# Shaping a minibinder against a WG repeat-containing protein

Our target was a WG repeat-containing protein, or possibly one domain of it: MKNNQAVFDIFFDNIARYDNFISVTIANKIGVMDENLNWLILPKFEEFKKLGKNHYQITLDGKIGLLDGNLHTILEPKYDYIGENFINGFAKIGLNDKYGFIGENGEIIEPRFDF

Our starting binder had 90 residues: DNNADAILSRFGGLSKKEIQEKYVEMLEKVEKLAEEAGDEEYKKMKEFFKKLKKKMKEKVLSKKELEDFFKKNGIDIKEFRELMPKYLSQ

This is the structural model for those sequences.
């Protein structure tokens, strides 16, 4: 389509579609809307991106957290990094030069291991 | 994938007019909070908000029409955008 819907091209810095919602970026803050353009998450995240099949990595105040596929928080944004994928159901998480693990269902081994 | 028209016209089944109406509702929420806060940037743009909402309620606007409207009124699109999360994130 050669002509974009001007509302979203003019008013949003970026827009991305996911299964049942969209993320929108306004002045470098990311929020999430449902299919009827109701806010599910008000624009506050510095990053919002897919991790694995059914999870979303978020960044808030420079710290990394994780949402499940229904946008419920399974890892509060308190961590320095998260691995790029789940391996055997776990992704590595890091804090203060230690690492731990977060499971796909929120099972957590808090960072305590040396690299 | 970043073509907003293609994404939104296939997502949720909303018409272009309905999409514009949803954005007007967002503008009205931002205005209410900015007015209550005495926001100085909003005060500078208050007449523009009124004109923009009126224009968007009258017809579906193209990207070019909106760009020209911002230019005609001397409003920087980036500065206008910054007002949104300031009040939406509260």
């Amino acid at each position: 389509m050669k002509n974009n819907q001007a509302v979203f091209d003019i008013f949003f810095d970026n827009i991305a579609r996911y299964d049942n919602f969209i993320s929108v970026t306004i002045a470098n803050k990311i929020g999430v809307m449902d299919e009827n353009l109701n806010w599910l998450i008000l624009p506050k995240f510095e990053e919002f991106k897919k991790l694995g099949k059914n999870h979303y990595q978020i960044t808030l105040d420079g710290k990394i957290g994780l949402l499940d596929g229904n946008l419920h928080t399974i890892l509060e944004p308190k961590y320095d990094y998260i691995g790029e994928n789940f391996i055997n159901g776990f992704a590595k998480i890091g804090l203060n030069d230690k690492y731990g693990f977060i499971g796909e269902n929120g099972e957590i081994i808090e960072p305590r291991f040396d690299f | 994938d970043n073509n907003a028209d293609a994404i939104l016209s296939r997502f949720g089944g909303l018409s272009k007019k309905e999409i514009q109406e949803k954005y007007v509702e967002m503008l009205e929420k931002v205005e209410k909070l900015a007015e209550e806060a005495g926001d100085e940037e909003y005060k500078k743009m208050k007449e523009f908000f009124k004109k923009l909402k009126k224009k968007m309620k009258e017809k579906v606007l193209s990207k070019k029409e909106l760009e020209d409207f911002f230019k005609k009124n001397g409003i920087d699109i980036k500065e206008f955008r910054e007002l949104m999360p300031k009040y939406l994130s509260q």

The site centred on a target helix bearing Phe8, Ile10 and Phe11, flanked by strands with Arg17 and Ile26 and a loop with Leu37 and Asn38. The binder met it with four helices and a long N-terminal loop. Every structure here was computed, and every effect comes from a modelled interface, with nothing measured. We compared each candidate with the baseline, the best design up to that point.

## 1. Positions 8, 14 and 56

With leucine 8 to isoleucine, leucine 14 to proline and methionine 56 to phenylalanine introduced, predicted affinity fell. The original side chains had touched the target's Phe8, its Asn36 and Leu37, and its Phe11, respectively. The candidate could not be placed reliably, so new contacts could not explain the loss.

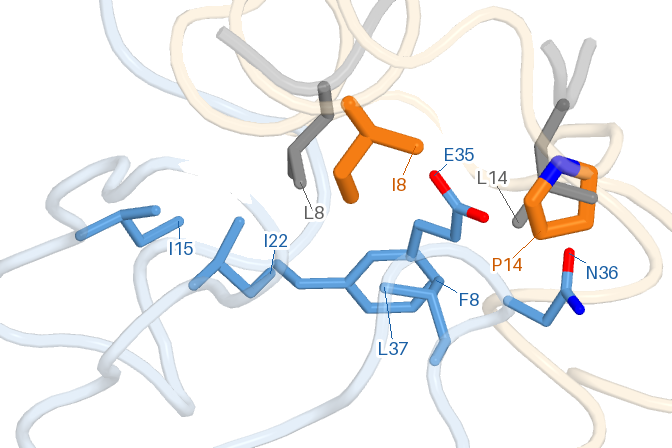
Leucine 8 to isoleucine and leucine 14 to proline near target Phe8, Asn36 and Leu37, with old side chains gray, new ones orange and target residues blue. The close-ups each come from a single predicted structure, whose polar contacts are dashed; the text follows the consensus of the predictions, so the two can differ.

## 2. Positions 5, 20 and 66

The candidate combining aspartate 5 to glutamate, glutamine 20 to valine and leucine 66 to proline was predicted to bind less strongly than the baseline. Binder Glu5 lacked aspartate's hydrogen bonds to the target backbone, Val20 lost a faint contact with target Val7, and Pro66 no longer reached target Phe11. Proline may also have distorted helix 3, though no substitution was isolated.

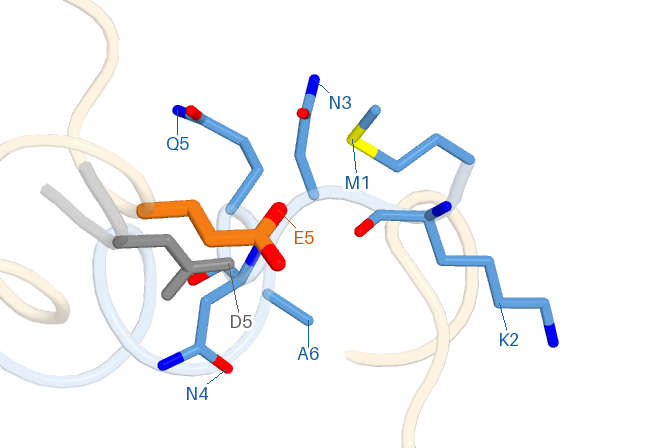
Aspartate 5 to glutamate near target Asn4 and Gln5.

## 3. Position 11

Our calculations indicated that phenylalanine 11 to alanine was roughly neutral toward complex formation. The binder's ring had lain against target Arg17, Ile22 and Glu35, whereas alanine only grazed Glu35. Binder Ile7 now reached target Ile22, perhaps compensating. We kept the starting design.

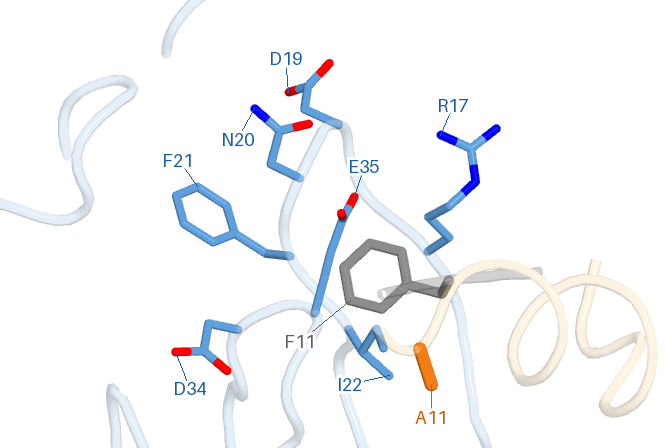
Phenylalanine 11 to alanine near target Arg17, Ile22 and Glu35.

## 4. Position 23

For tyrosine 23 to isoleucine, the predicted effect on binding was favorable. This helix 1 position had contacted target Val7 and Phe11, and now met target Phe8, Phe11 and Phe12. Binder Met26 and Leu27 gained hydrophobic contacts too. A smaller, wholly nonpolar side chain probably let the helix settle against that aromatic cluster. This became the baseline.

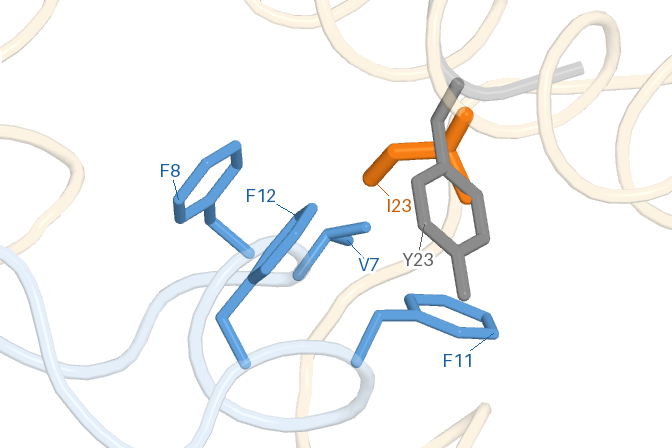
Tyrosine 23 to isoleucine beside target Val7, Phe8, Phe11 and Phe12.

## 5. Positions 7 and 9

With isoleucine 7 to leucine and serine 9 to asparagine, modelled affinity held steady. Binder Leu7 kept contact with target Arg17 but not Ile15, and position 9 made no lasting contact either way. The loop apparently tolerated these modest changes, and the baseline stood.

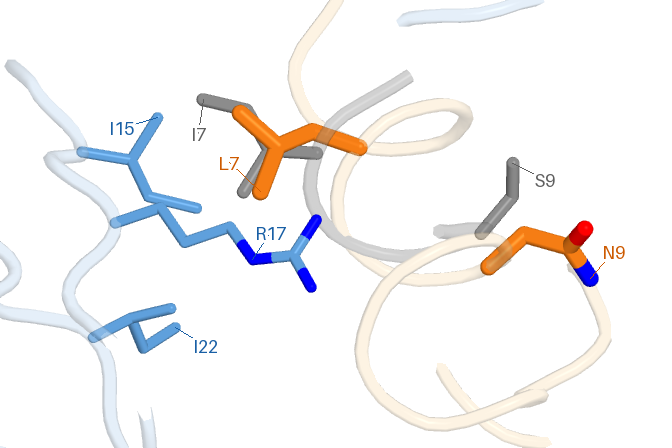
Isoleucine 7 to leucine and serine 9 to asparagine near target Ile15, Arg17 and Ile22.

## 6. Position 5

The aspartate 5 to asparagine candidate was expected to bind about as strongly as the baseline. In the baseline, the aspartate rested against target Ala6, while asparagine brushed target Asn4 and Gln5. The negative charge seemed dispensable, and we left the baseline unchanged.

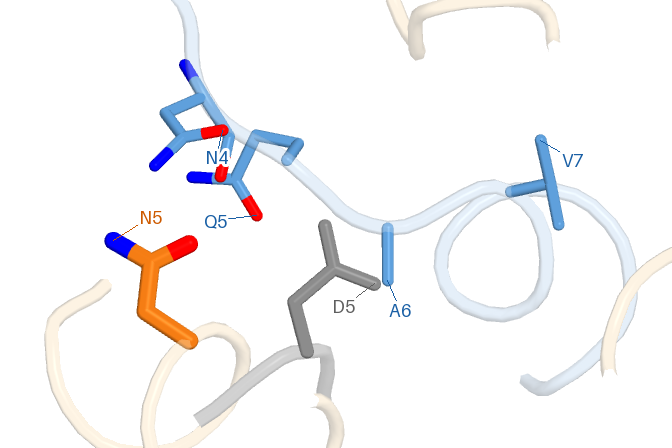
Aspartate 5 to asparagine near target Asn4, Gln5 and Ala6.

## 7. Positions 61 and 80

Our calculations indicated that leucine 61 to phenylalanine with phenylalanine 80 to arginine strongly disfavored complex formation. Position 61 was marginal to the interface in both forms. Binder Arg80, however, lost the old contact with target Phe11, as did binder Leu52 and Met56. A charge in this hydrophobic pocket was the likelier cause, though it was not tested alone.

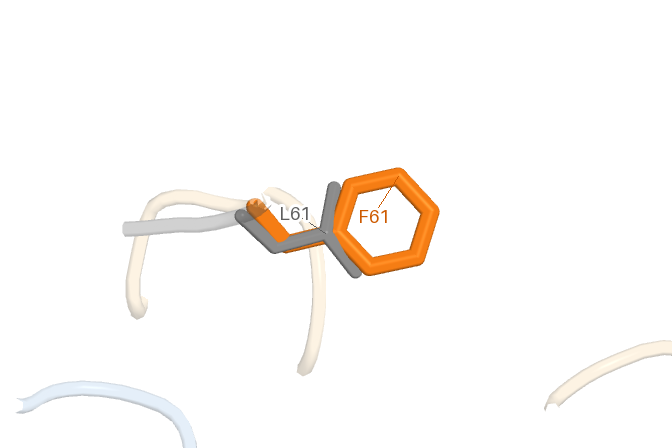
Leucine 61 to phenylalanine, with no target residue close enough to be drawn.

## 8. Positions 8, 14 and 63

Together, leucine 8 to phenylalanine, leucine 14 to glutamine and lysine 63 to arginine had an unfavorable predicted effect. The binder's new ring reached more hydrophobic target residues, and Arg63 formed a salt bridge with target Asp9. But binder Gln14 lost target Asn36, and binder Met26 lost target Met33 and Trp39. The attractive new contacts evidently did not suffice.

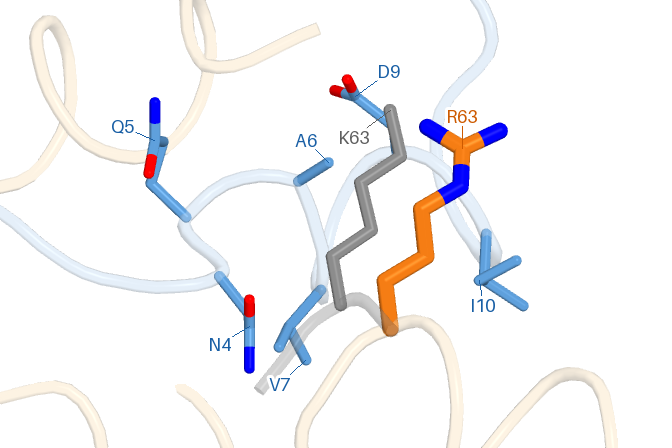
Lysine 63 to arginine near target Ala6, Asp9 and Ile10.

## 9. Positions 22, 52 and 67

With lysine 22 to arginine, leucine 52 to glutamine and glutamate 67 to aspartate, predicted affinity fell sharply. Binder Lys22 had hydrogen-bonded to target Asn38, Leu52 had contacted target Phe11, and Glu67 had touched target Ile10. No dependable complex emerged. A polar glutamine may have suited the aromatic ring poorly, but the contacts could not settle this.

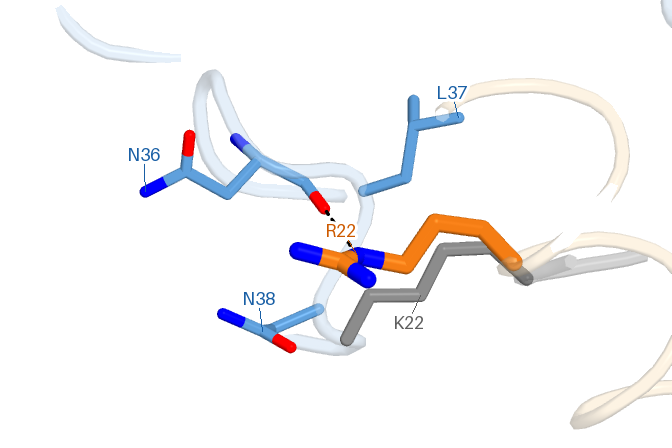
Lysine 22 to arginine near target Asn36, Leu37 and Asn38.

## 10. Positions 5, 7 and 56

The candidate with aspartate 5 to asparagine, isoleucine 7 to leucine and methionine 56 to leucine bound much like the baseline in our predictions. Binder Asn5 hydrogen-bonded to target Asn3, Leu7 again lost target Ile15, and Leu56 only skimmed target Phe11. Leucine preserved the nonpolar character of position 56, which may have been enough. The baseline remained.

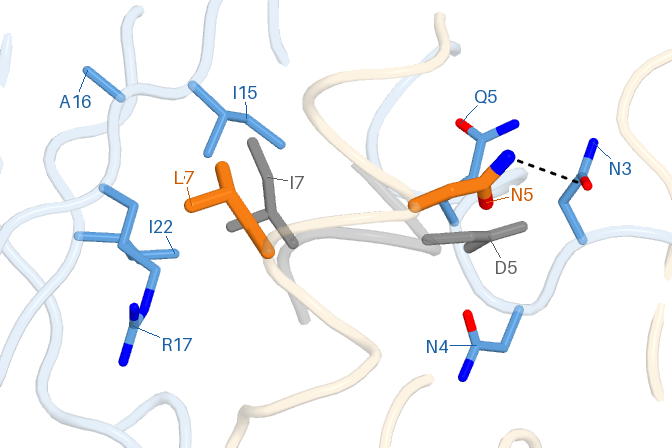
Aspartate 5 to asparagine and isoleucine 7 to leucine near target Asn3, Gln5, Ile15 and Arg17.

## 11. Position 11

Our calculations found phenylalanine 11 to isoleucine about neutral toward complex formation. Of a broad patch running from target Arg17 to Glu35, isoleucine retained just Ile22 and Glu35. As with alanine, this suggested that the binder's ring contributed less than its reach implied. We did not adopt it.

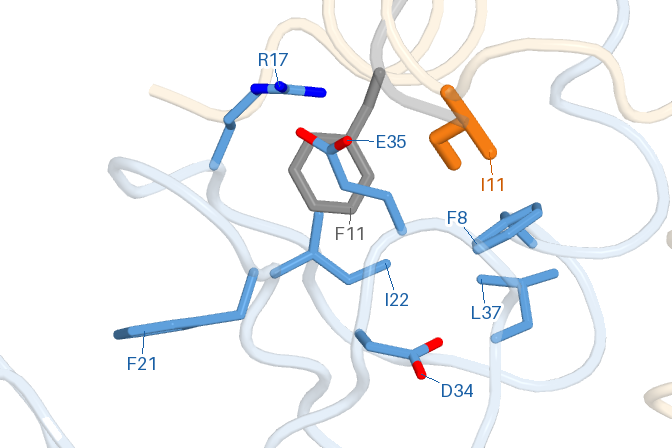
Phenylalanine 11 to isoleucine near target Arg17, Ile22 and Glu35.

## 12. Positions 14 and 70

For leucine 14 to glutamine with phenylalanine 70 to arginine, the computed effect on binding was unfavorable. Binder Gln14 again kept target Leu37 but lost Asn36. Binder Arg70 still touched target Ile10, now placing a charged side chain beside it. Both substitutions made a hydrophobic contact more polar, and either could have been responsible.

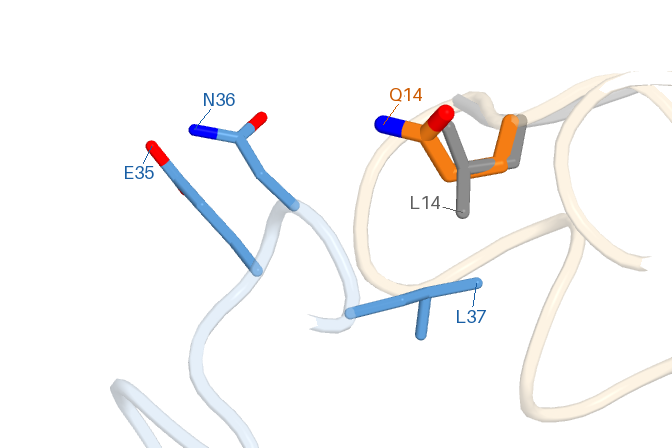
Leucine 14 to glutamine near target Glu35, Asn36 and Leu37.

## 13. Positions 7, 9 and 85

With isoleucine 7 to leucine, serine 9 to asparagine and proline 85 to alanine, predicted affinity rose substantially. The first two had been neutral together in candidate 5, which pointed to alanine. Proline had touched target Ile26, Ala27, Lys29 and Pro43, and alanine kept only Ile26. Yet binder Arg81 gained target Ile26, and Met84 gained target Phe11. Restoring a backbone hydrogen-bond donor may have let helix 4 sit better. All three substitutions entered the baseline.

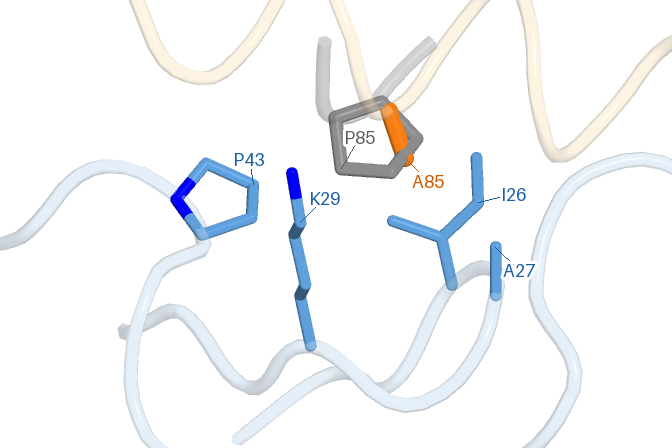
Proline 85 to alanine near target Ile26, Ala27, Lys29 and Pro43.

## 14. Position 27

The leucine 27 to valine candidate was predicted to bind about as well as the baseline. Both side chains made only glancing contact with target Phe11, so shortening this helix 1 residue probably gave up little. Leucine stayed.

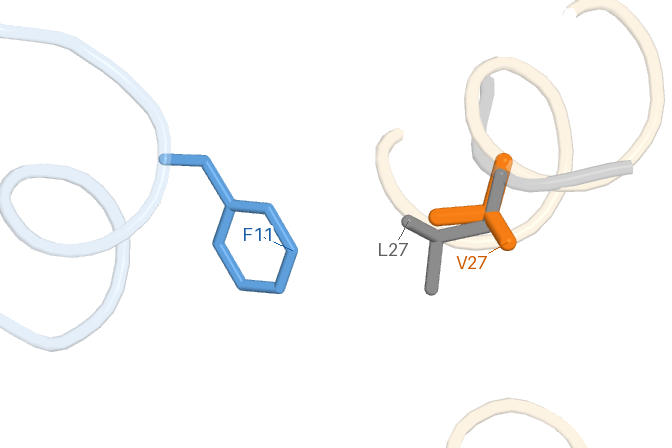
Leucine 27 to valine near target Phe11.

## 15. Positions 4, 22 and 60

Our calculations indicated that alanine 4 to tryptophan, lysine 22 to threonine and valine 60 to leucine together strongly disfavored complex formation. Binder Trp4 gained a hydrogen bond to target Asp9, while position 60 stayed off the interface. Binder Thr22 lost lysine's hydrogen bond to target Asn38, and binder Arg81 and Met84 lost target Phe11. Those losses may have outweighed the gain.

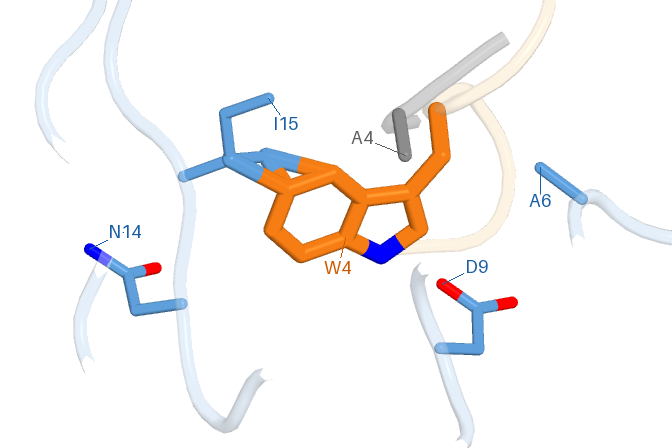
Alanine 4 to tryptophan near target Asp9, Asn14 and Ile15.

## 16. Positions 10 and 43

For arginine 10 to asparagine with lysine 43 to proline, the predicted effect was favorable. Binder Arg10 had sat close to target Arg17, and neutral asparagine only brushed it. Position 43, in helix 2, had no lasting target contact in either form. Relief of charge repulsion was a plausible explanation, although the substitutions were not separated. Both joined the baseline.

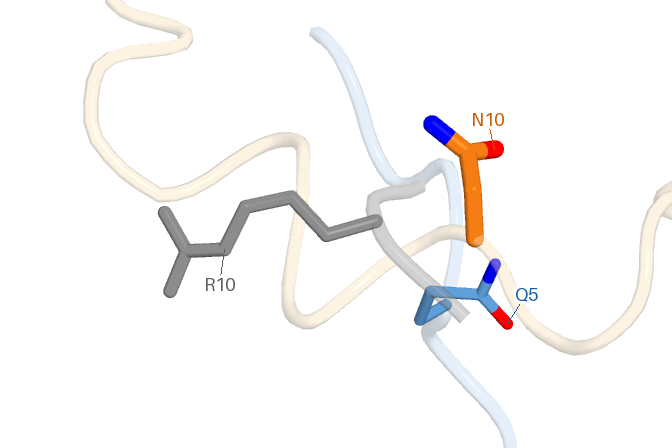
Arginine 10 to asparagine, with the old binder laid onto the new pose and target Gln5 drawn.

## What the target wants

That last candidate was the best overall, with a confidently modelled interface and far stronger predicted binding than the start. It carried the new residues Leu7, Asn9, Asn10, Ile23, Pro43 and Ala85: DNNADALLNNFGGLSKKEIQEKIVEMLEKVEKLAEEAGDEEYPKMKEFFKKLKKKMKEKVLSKKELEDFFKKNGIDIKEFRELMAKYLSQ

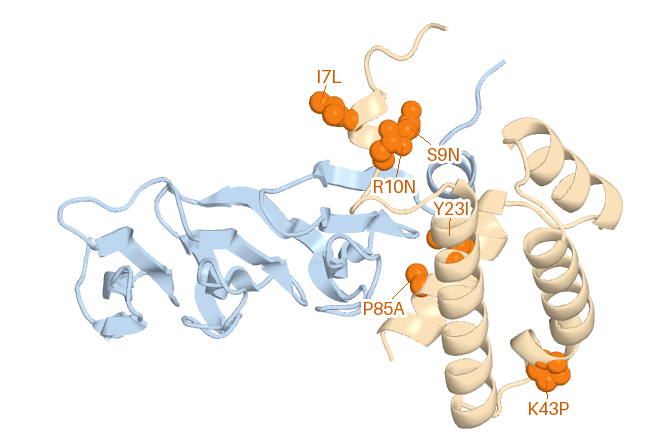
The final complex, with the target pale blue, the binder pale orange and side chains that differ from the start as orange spheres.

The predictions favored a hydrophobic enclosure for the target's Ile10, Phe11 and Phe12, built from binder Ile23, Met26, Leu52, Met56, Leu66, Phe70, Phe80 and Met84. The clearest preferences were isoleucine over tyrosine at binder position 23, and alanine over proline at 85, beside target Ile26.

Around that core, the favored designs kept binder Leu14 by the target's Asn36 loop, Lys22 hydrogen-bonded to target Asn38, and Arg81 paired with target Asp13, though none was tested alone. Binder positions 5, 7, 9, 11 and 27 tolerated at least modest changes.

With the caution that the evidence came from combined substitutions, the predictions argued against polar or charged side chains at binder positions 14, 52, 70 and 80, proline at 66, and a positive charge facing target Arg17.